Designing a minibinder against ribonuclease P protein

The target was the ribonuclease P protein component from Actinomycetaceae.

Target sequence: MLRAENRLTRQEGFATTLRKGSKSGNNVLVVSVLPVSDDRPTRAGIIVGKRQVPRSSARNRIKRRLRPLVQSRLSPLPRGSTVVVRALGGADNVSSEELGRNLDRLLALALKKSRRPRAVEAPVNHE

Starting binder sequence: DISAEEIQQLIISVARIKGIFEDLLEDAKENGDSEEYIELLESVIDTLGKMFIYLDELDEVDYDD

Here is the predicted structure of the unmutated complex.
């Protein structure tokens, strides 16, 4: 469901987004958003902890439900952003509609936090 | 001895705490607080980000790719 140009890979983007991304979460999802300074398409990835969801069938079901929800929410994000959506143990116990509402709320919160640095070095004045 | 529930609680808590410190950092920058204080906040934020990576290893994350 995630198009190839919008998909993170383990070699590129997951670890950096998880470490540096602005985060929002609850007991259903944790979302990490990292704006980057290139003009690549927004890319996303999904993770599910095996300790949280031990059965592979349940993890695969969560991923299948999340892929279209994530794909449809990428266009409002700043171009070049990377996003990781982490499903927690509660994710398989809620409807896809509720999962989407959680994703909307959490993406909005994480994006609000990630937009703040306009000037990374802060001192723009050479006096 | 860390349980799956404890791992989940830590993931949620570290994410929340990191966000609080990011808010404090933005406030400190806007208020013109000392460079030493700003650097301390940046260091805490970086450490919390690294903790999130360790929690993913403990949680044995399954990647969708």
């Amino acid at each position: 469901m995630l198009r190839a140009e919008n998909r993170l890979t383990r070699q590129e983007g997951f670890a950096t987004t998880l470490r540096k991304g602005s985060k929002s979460g609850n007991n259903v999802l944790v979302v990490s958003v990292l704006p980057v300074s290139d003009d690549r398409p927004t890319r996303a990835g999904i993770i599910v902890g095996k300790r949280q969801v031990p059965r592979s069938s349940a993890r695969n079901r969560i991923k299948r439900r999340l892929r279209p929800l994530v794909q449809s929410r990428l266009s409002p994000l700043p171009r070049g952003s990377t996003v990781v959506v982490r499903a927690l143990g509660g994710a398989d116990n809620v409807s896809s509609e509720e999962l989407g509402r959680n994703l909307d709320r959490l993406l909005a919160l994480a994006l609000k936090k990630s937009r703040r640095p306009r000037a990374v070095e802060a001192p723009v004045n050479h006096e | 001895d860390i349980s799956a529930e404890e791992i989940q609680q830590l993931i949620i808590s570290v994410a929340r705490i990191k966000g609080i410190f990011e808010d404090l950092l933005e406030d400190a920058k806007e208020n013109g607080d000392s460079e030493e204080y700003i650097e301390l906040l940046e260091s805490v934020i970086d450490t919390l980000g690294k903790m999130f990576i360790y929690l993913d290893e403990l949680d044995e994350v399954d990647y969708d790719d």

All structures were computer models, and every effect on binding was predicted by assessing those models rather than measured.

The first step, Ile11Tyr + Ile12Asn, gave a variant predicted to bind more weakly than the starting design. In the binder's first helix, the larger Tyr11 kept its predecessor's contact with target Arg86 and also reached Lys23 and Val30. Ile12 had rested against target Asn27 and Leu88, whereas the polar Asn12 found no lasting partner. Lost nonpolar packing may have outweighed the tyrosine's reach, but the mutations were not tested separately.

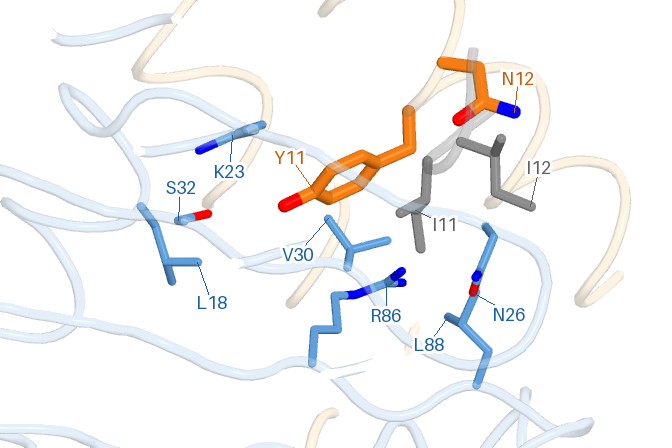
Ile11Tyr + Ile12Asn near target Lys23, Val30, Arg86 and Leu88, with old side chains in gray, new ones in orange and target residues in blue. These views use one predicted model apiece and draw its polar contacts as dashes; a bond that most other predictions lack is treated as absent in the text.

The predicted effect of Ile7Asn + Asp64Gln was to weaken binding greatly. Asn7, in the first helix, still touched target Arg51 and added a hydrogen bond to Gln52. In the binder's tail, Asp64 had formed a salt bridge with target Arg67 and paired its backbone with Ile46; neutral Gln64 did neither, only grazing Arg7, Leu8 and Thr9. The pose shifted, and binder Asp59 lost its backbone bonds to target Lys50 and Arg51, suggesting that the tail had lost its anchorage.

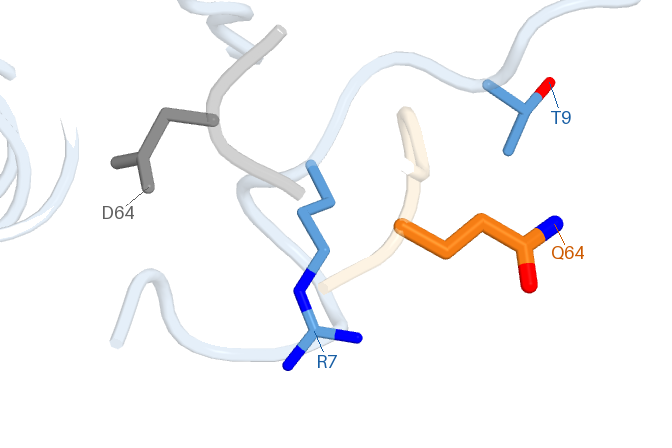
Asp64Gln near target Arg7 and Thr9, with the old binder laid onto the new pose.

After Ile7Phe + Tyr63Phe, the binder showed a large loss in computed affinity. Phe7 lay against target Arg51 as isoleucine had, and Phe63, in the tail's short strand, kept the tyrosine's contacts with Arg10, Phe14 and Ile47. However, binder Ile2 and Ala4 lost their backbone hydrogen bonds to target Arg51 and Gln52. The bulkier ring at position 7 may have displaced the start of the helix, although the missing tyrosine hydroxyl could also have mattered.

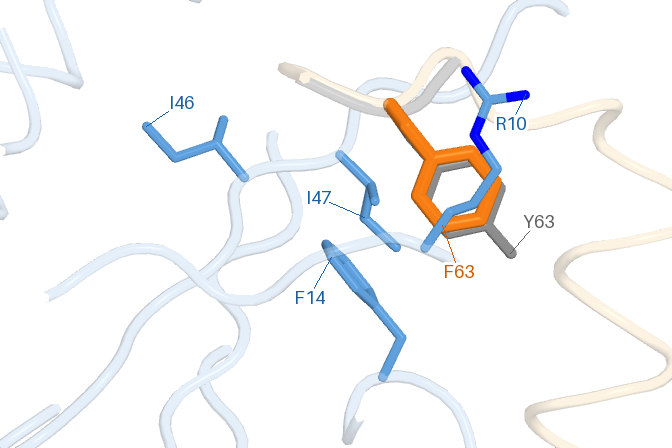
Tyr63Phe beside target Arg10, Phe14, Ile46 and Ile47.

Placing Asp56Glu in the second helix made what was likely a far poorer binder. Glu56 preserved the salt bridge to target Arg86 and also packed against that residue, while binder Glu60 lost contact with target Arg51. These small changes did not explain so large a penalty, though the longer side chain may have fitted badly.

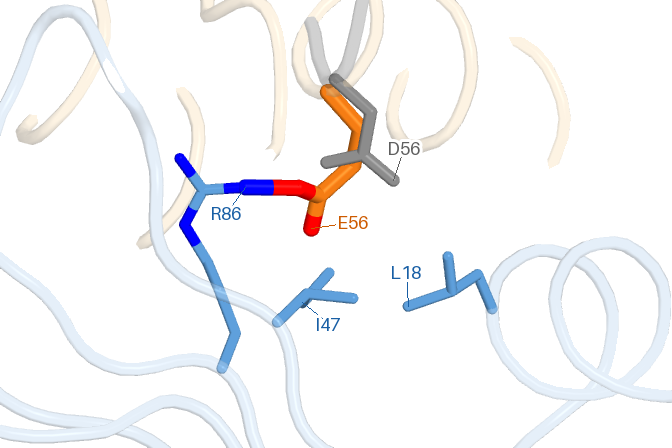
Asp56Glu with target Leu18, Ile47 and Arg86.

Ile12Ala + Leu55Glu appeared highly unfavorable to binding in the models. The complex could not be modelled with confidence, so no new contacts could be assigned. Alanine removed most of the side chain that had covered target Asn27 and Leu88. Leu55, in the second helix, had no regular target partner, but a charge there might have disturbed the binder's own fold. The starting sequence remained the working design.

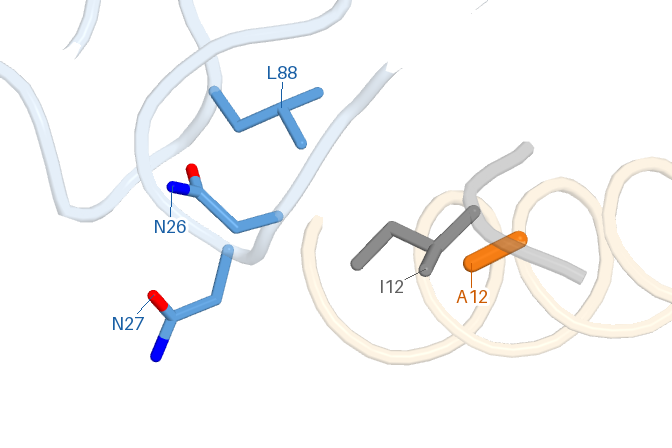
Ile12Ala near target Asn26, Asn27 and Leu88, with the variant laid onto the earlier design's pose.

The Lys18Asn variant was predicted to bind more strongly than the working design. Lys18, in the first helix, had hydrogen bonded to the backbone of target Gly21, but it also held a positive charge close to target Lys23. Neutral Asn18 packed against Lys23 instead, and binder Glu22 gained a hydrogen bond to target Ser22. Relief of charge repulsion was a plausible reason for the gain. This variant became the working design.

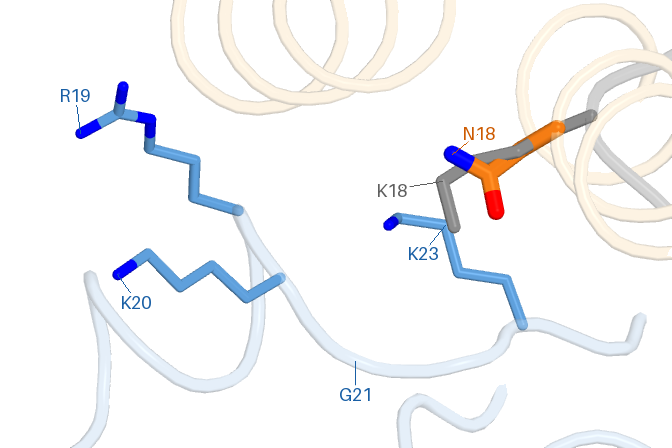
Lys18Asn beside target Arg19, Lys20, Gly21 and Lys23.

The modelled effect of Gln8Arg + Asp56Ser was to strengthen binding. In the first helix, Arg8 gave up the glutamine's hydrogen bond to the backbone of target Gly89, but its long side chain lay against Gln52 as well as Leu88. Ser56 replaced the salt bridge to target Arg86 with a hydrogen bond. Taken with Asp56Glu, this suggested that a short side chain mattered more than charge at position 56, although neither mutation could be credited alone. Both were carried forward.

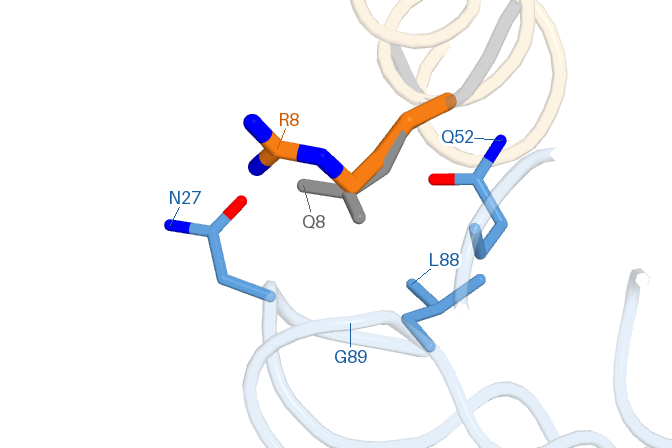
Gln8Arg with target Asn27, Gln52, Leu88 and Gly89.

After Arg8Thr + Asp59Tyr, predicted affinity fell below that of the working design. The shorter Thr8 touched target Leu88 but no longer Gln52. Asp59, at the end of the second helix, had fitted against target Gly49 and Gln52, hydrogen bonding to Gln52 and to the backbone of Lys50 and Arg51. Tyr59 kept none of this, perhaps because its ring could not fit so close to the target loop.

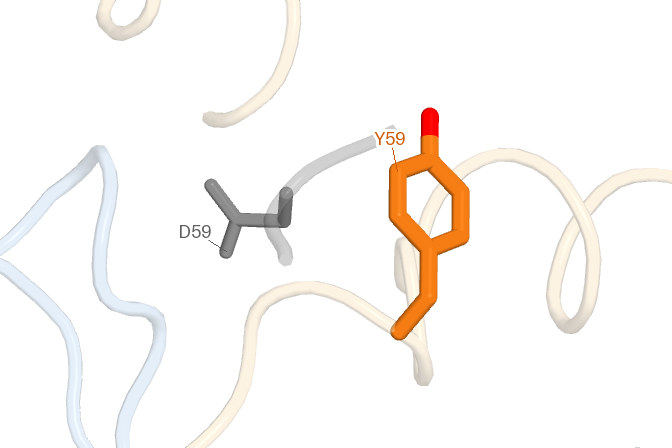
Asp59Tyr with the old binder laid onto the new pose and no target residue close enough to be drawn.

Phe52Tyr in the second helix gave a binder likely on par with the working design. Either ring packed against target Leu18, Lys23, Val30 and Arg86. The added hydroxyl hydrogen bonded to Arg86, while binder Arg8 lost contact with target Leu88. The shared aromatic packing seemed to matter more than the extra bond, and Phe52 was retained.

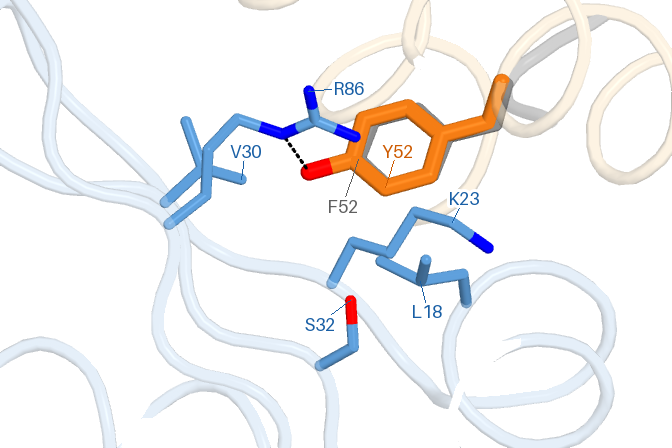
Phe52Tyr among target Leu18, Lys23, Val30, Ser32 and Arg86.

Asp65Tyr seemed inconsequential for predicted binding. The binder's C-terminal residue exchanged a salt bridge with target Arg10 for packing against Thr9 and Phe14. The two kinds of contact may have been of similar value at the chain end, and the working design was unchanged.

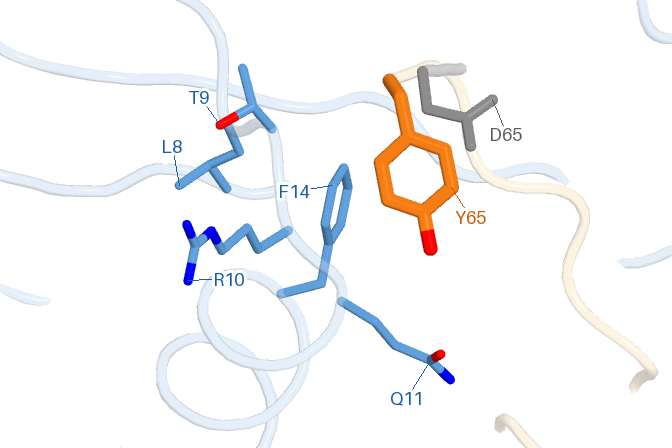
Asp65Tyr near target Thr9, Arg10 and Phe14.

The Glu26Pro + Asp64Gln variant was expected to bind more weakly than the working design. Pro26 lost the glutamate's contact with target Arg116, and proline, lacking a backbone NH, may also have strained the first helix. Gln64 again failed to hold target Ile46 and Arg67. Binder Asp65 took over the salt bridge to Arg67, but Asp62 lost its backbone pairing with target Val48. The tail had thus been disturbed in both variants carrying Gln64, which implicated that mutation without isolating it.

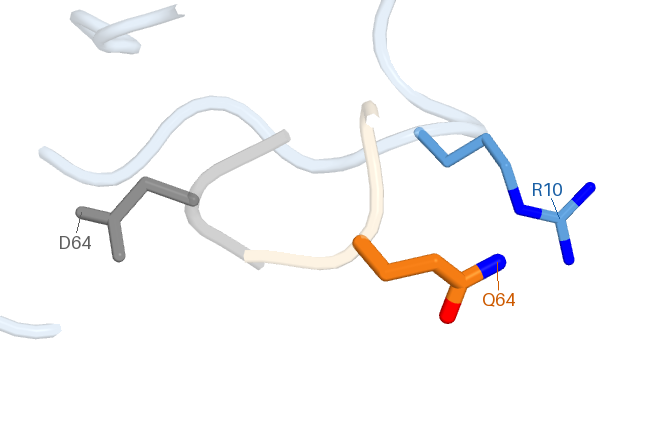
Asp64Gln near target Arg10, with the old binder laid onto the new pose.

Glu30Trp left computed binding essentially as it was. Glu30, late in the first helix, had made no persistent target contact, whereas the tryptophan reached target Arg118, Ala119 and Ala122. This stretch near the target's C terminus may have been too mobile to reward extra packing, and the mutation was not kept.

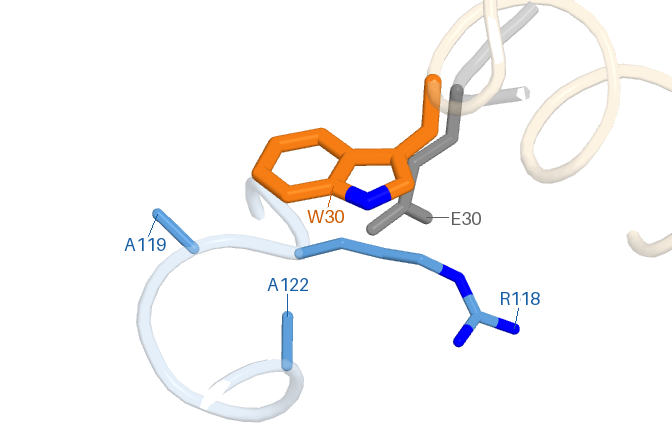
Glu30Trp against target Arg118, Ala119 and Ala122.

After Glu26Asp + Ile53Val, predicted affinity roughly matched that of the working design. Asp26 stayed against target Arg116 and formed a salt bridge with it. In the second helix, the smaller Val53 kept contact with target Leu18 and Arg19 but no longer reached Ala15. A gain and a loss may have cancelled, or both may have been minor. Neither mutation was adopted.

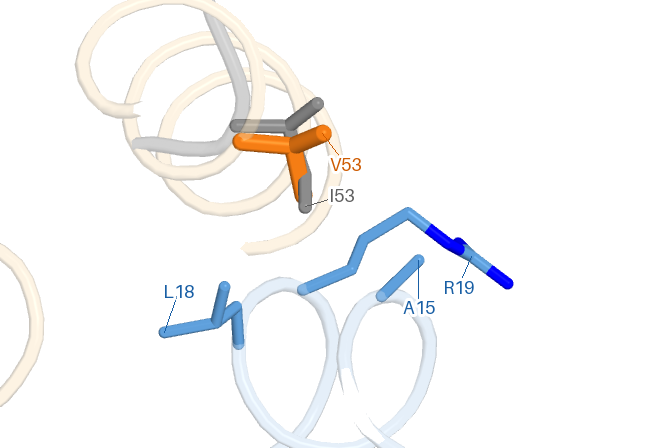
Ile53Val beside target Ala15, Leu18 and Arg19.

Glu30Asp likewise made a binder expected to be level with the working design, and it was set aside. The shorter acid only brushed target Ala119. With glutamate, tryptophan and aspartate all faring alike, position 30 appeared to contribute little.

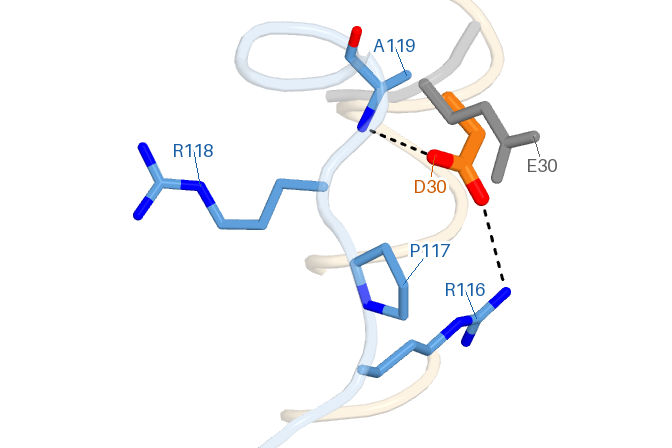
Glu30Asp near target Arg116, Pro117, Arg118 and Ala119.

Arg8Met + Ile12Arg appeared neutral for modelled binding. Met8 covered target Gln52 and Leu88 as arginine had, suggesting that reach counted for more than charge there. Arg12 kept the isoleucine's packing on target Asn26, Asn27 and Leu88 and added a hydrogen bond to the Asn26 backbone. Its hydrocarbon stem probably supplied a surface that asparagine and alanine could not. The working design stayed the same.

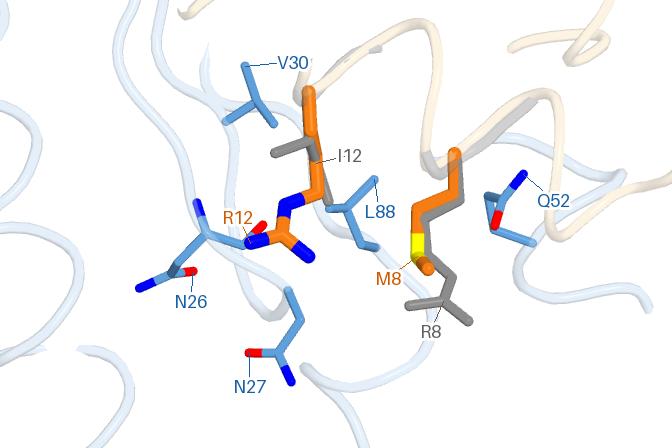
Arg8Met + Ile12Arg with target Asn26, Asn27, Gln52 and Leu88.

The Glu60Asn variant was predicted to bind about as well as the working design and was not carried forward. In the loop before the binder's strand, Asn60 lost contact with target Arg51 but kept both the packing and the backbone hydrogen bonding with Lys50. This position seemed to act mainly through its backbone.

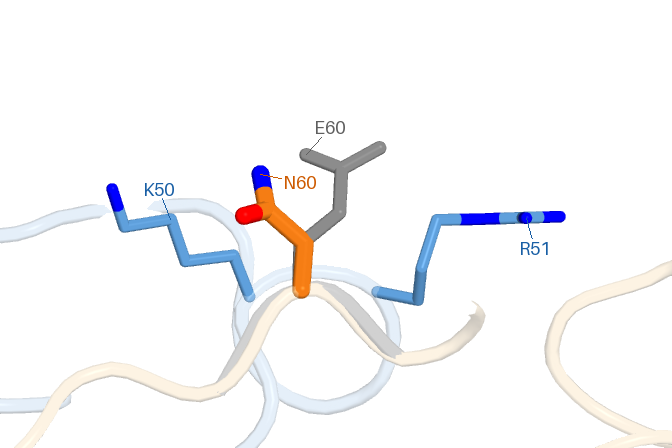
Glu60Asn beside target Lys50 and Arg51.

The best design overall was Gln8Arg + Lys18Asn + Asp56Ser, which was predicted to bind better than the starting design and had a confidently modelled interface.

Final binder sequence: DISAEEIRQLIISVARINGIFEDLLEDAKENGDSEEYIELLESVIDTLGKMFIYLSELDEVDYDD

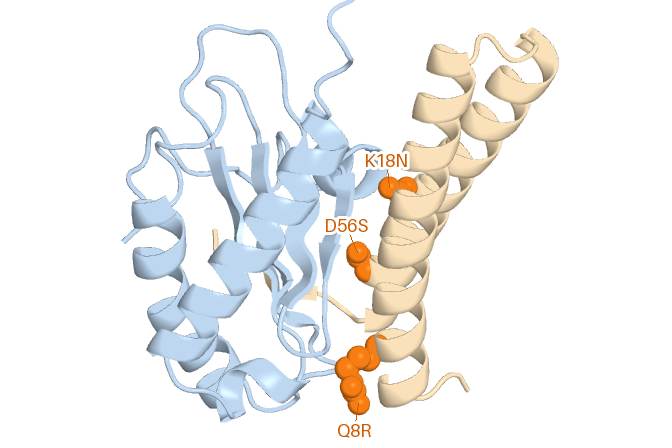
The whole final complex, with the target in pale blue, the binder in pale orange and side chains that differ from the start as orange spheres.

The predictions favored an acidic binder tail paired backbone to backbone with this basic target, from Ile46 to Arg51. In that tail, Asp59 fitted the target loop, Asp62 formed salt bridges with target Arg59 and Lys63, Tyr63 packed on target Phe14 and Ile47, and Asp64 held target Arg67. Variants with a bulky ring at position 59 or no charge at 64 fared worse, as did the one lacking the hydroxyl at 63, though each also carried another mutation.

On the binder's helices, the models favored isoleucine at position 7 against target Arg51, a long side chain at 8 and a substantial hydrocarbon surface at 12 around target Leu88. An aromatic ring at 52 suited the patch around target Leu18 and Val30. Neutral asparagine was preferred at 18, and a short hydrogen-bonding residue at 56 facing target Arg86, while positions 30, 60 and 65 tolerated the changes tried. The clearest things to avoid, by these predictions, were lysine at 18 beside target Lys23, glutamate at 56, and changes that loosened the tail's backbone pairing.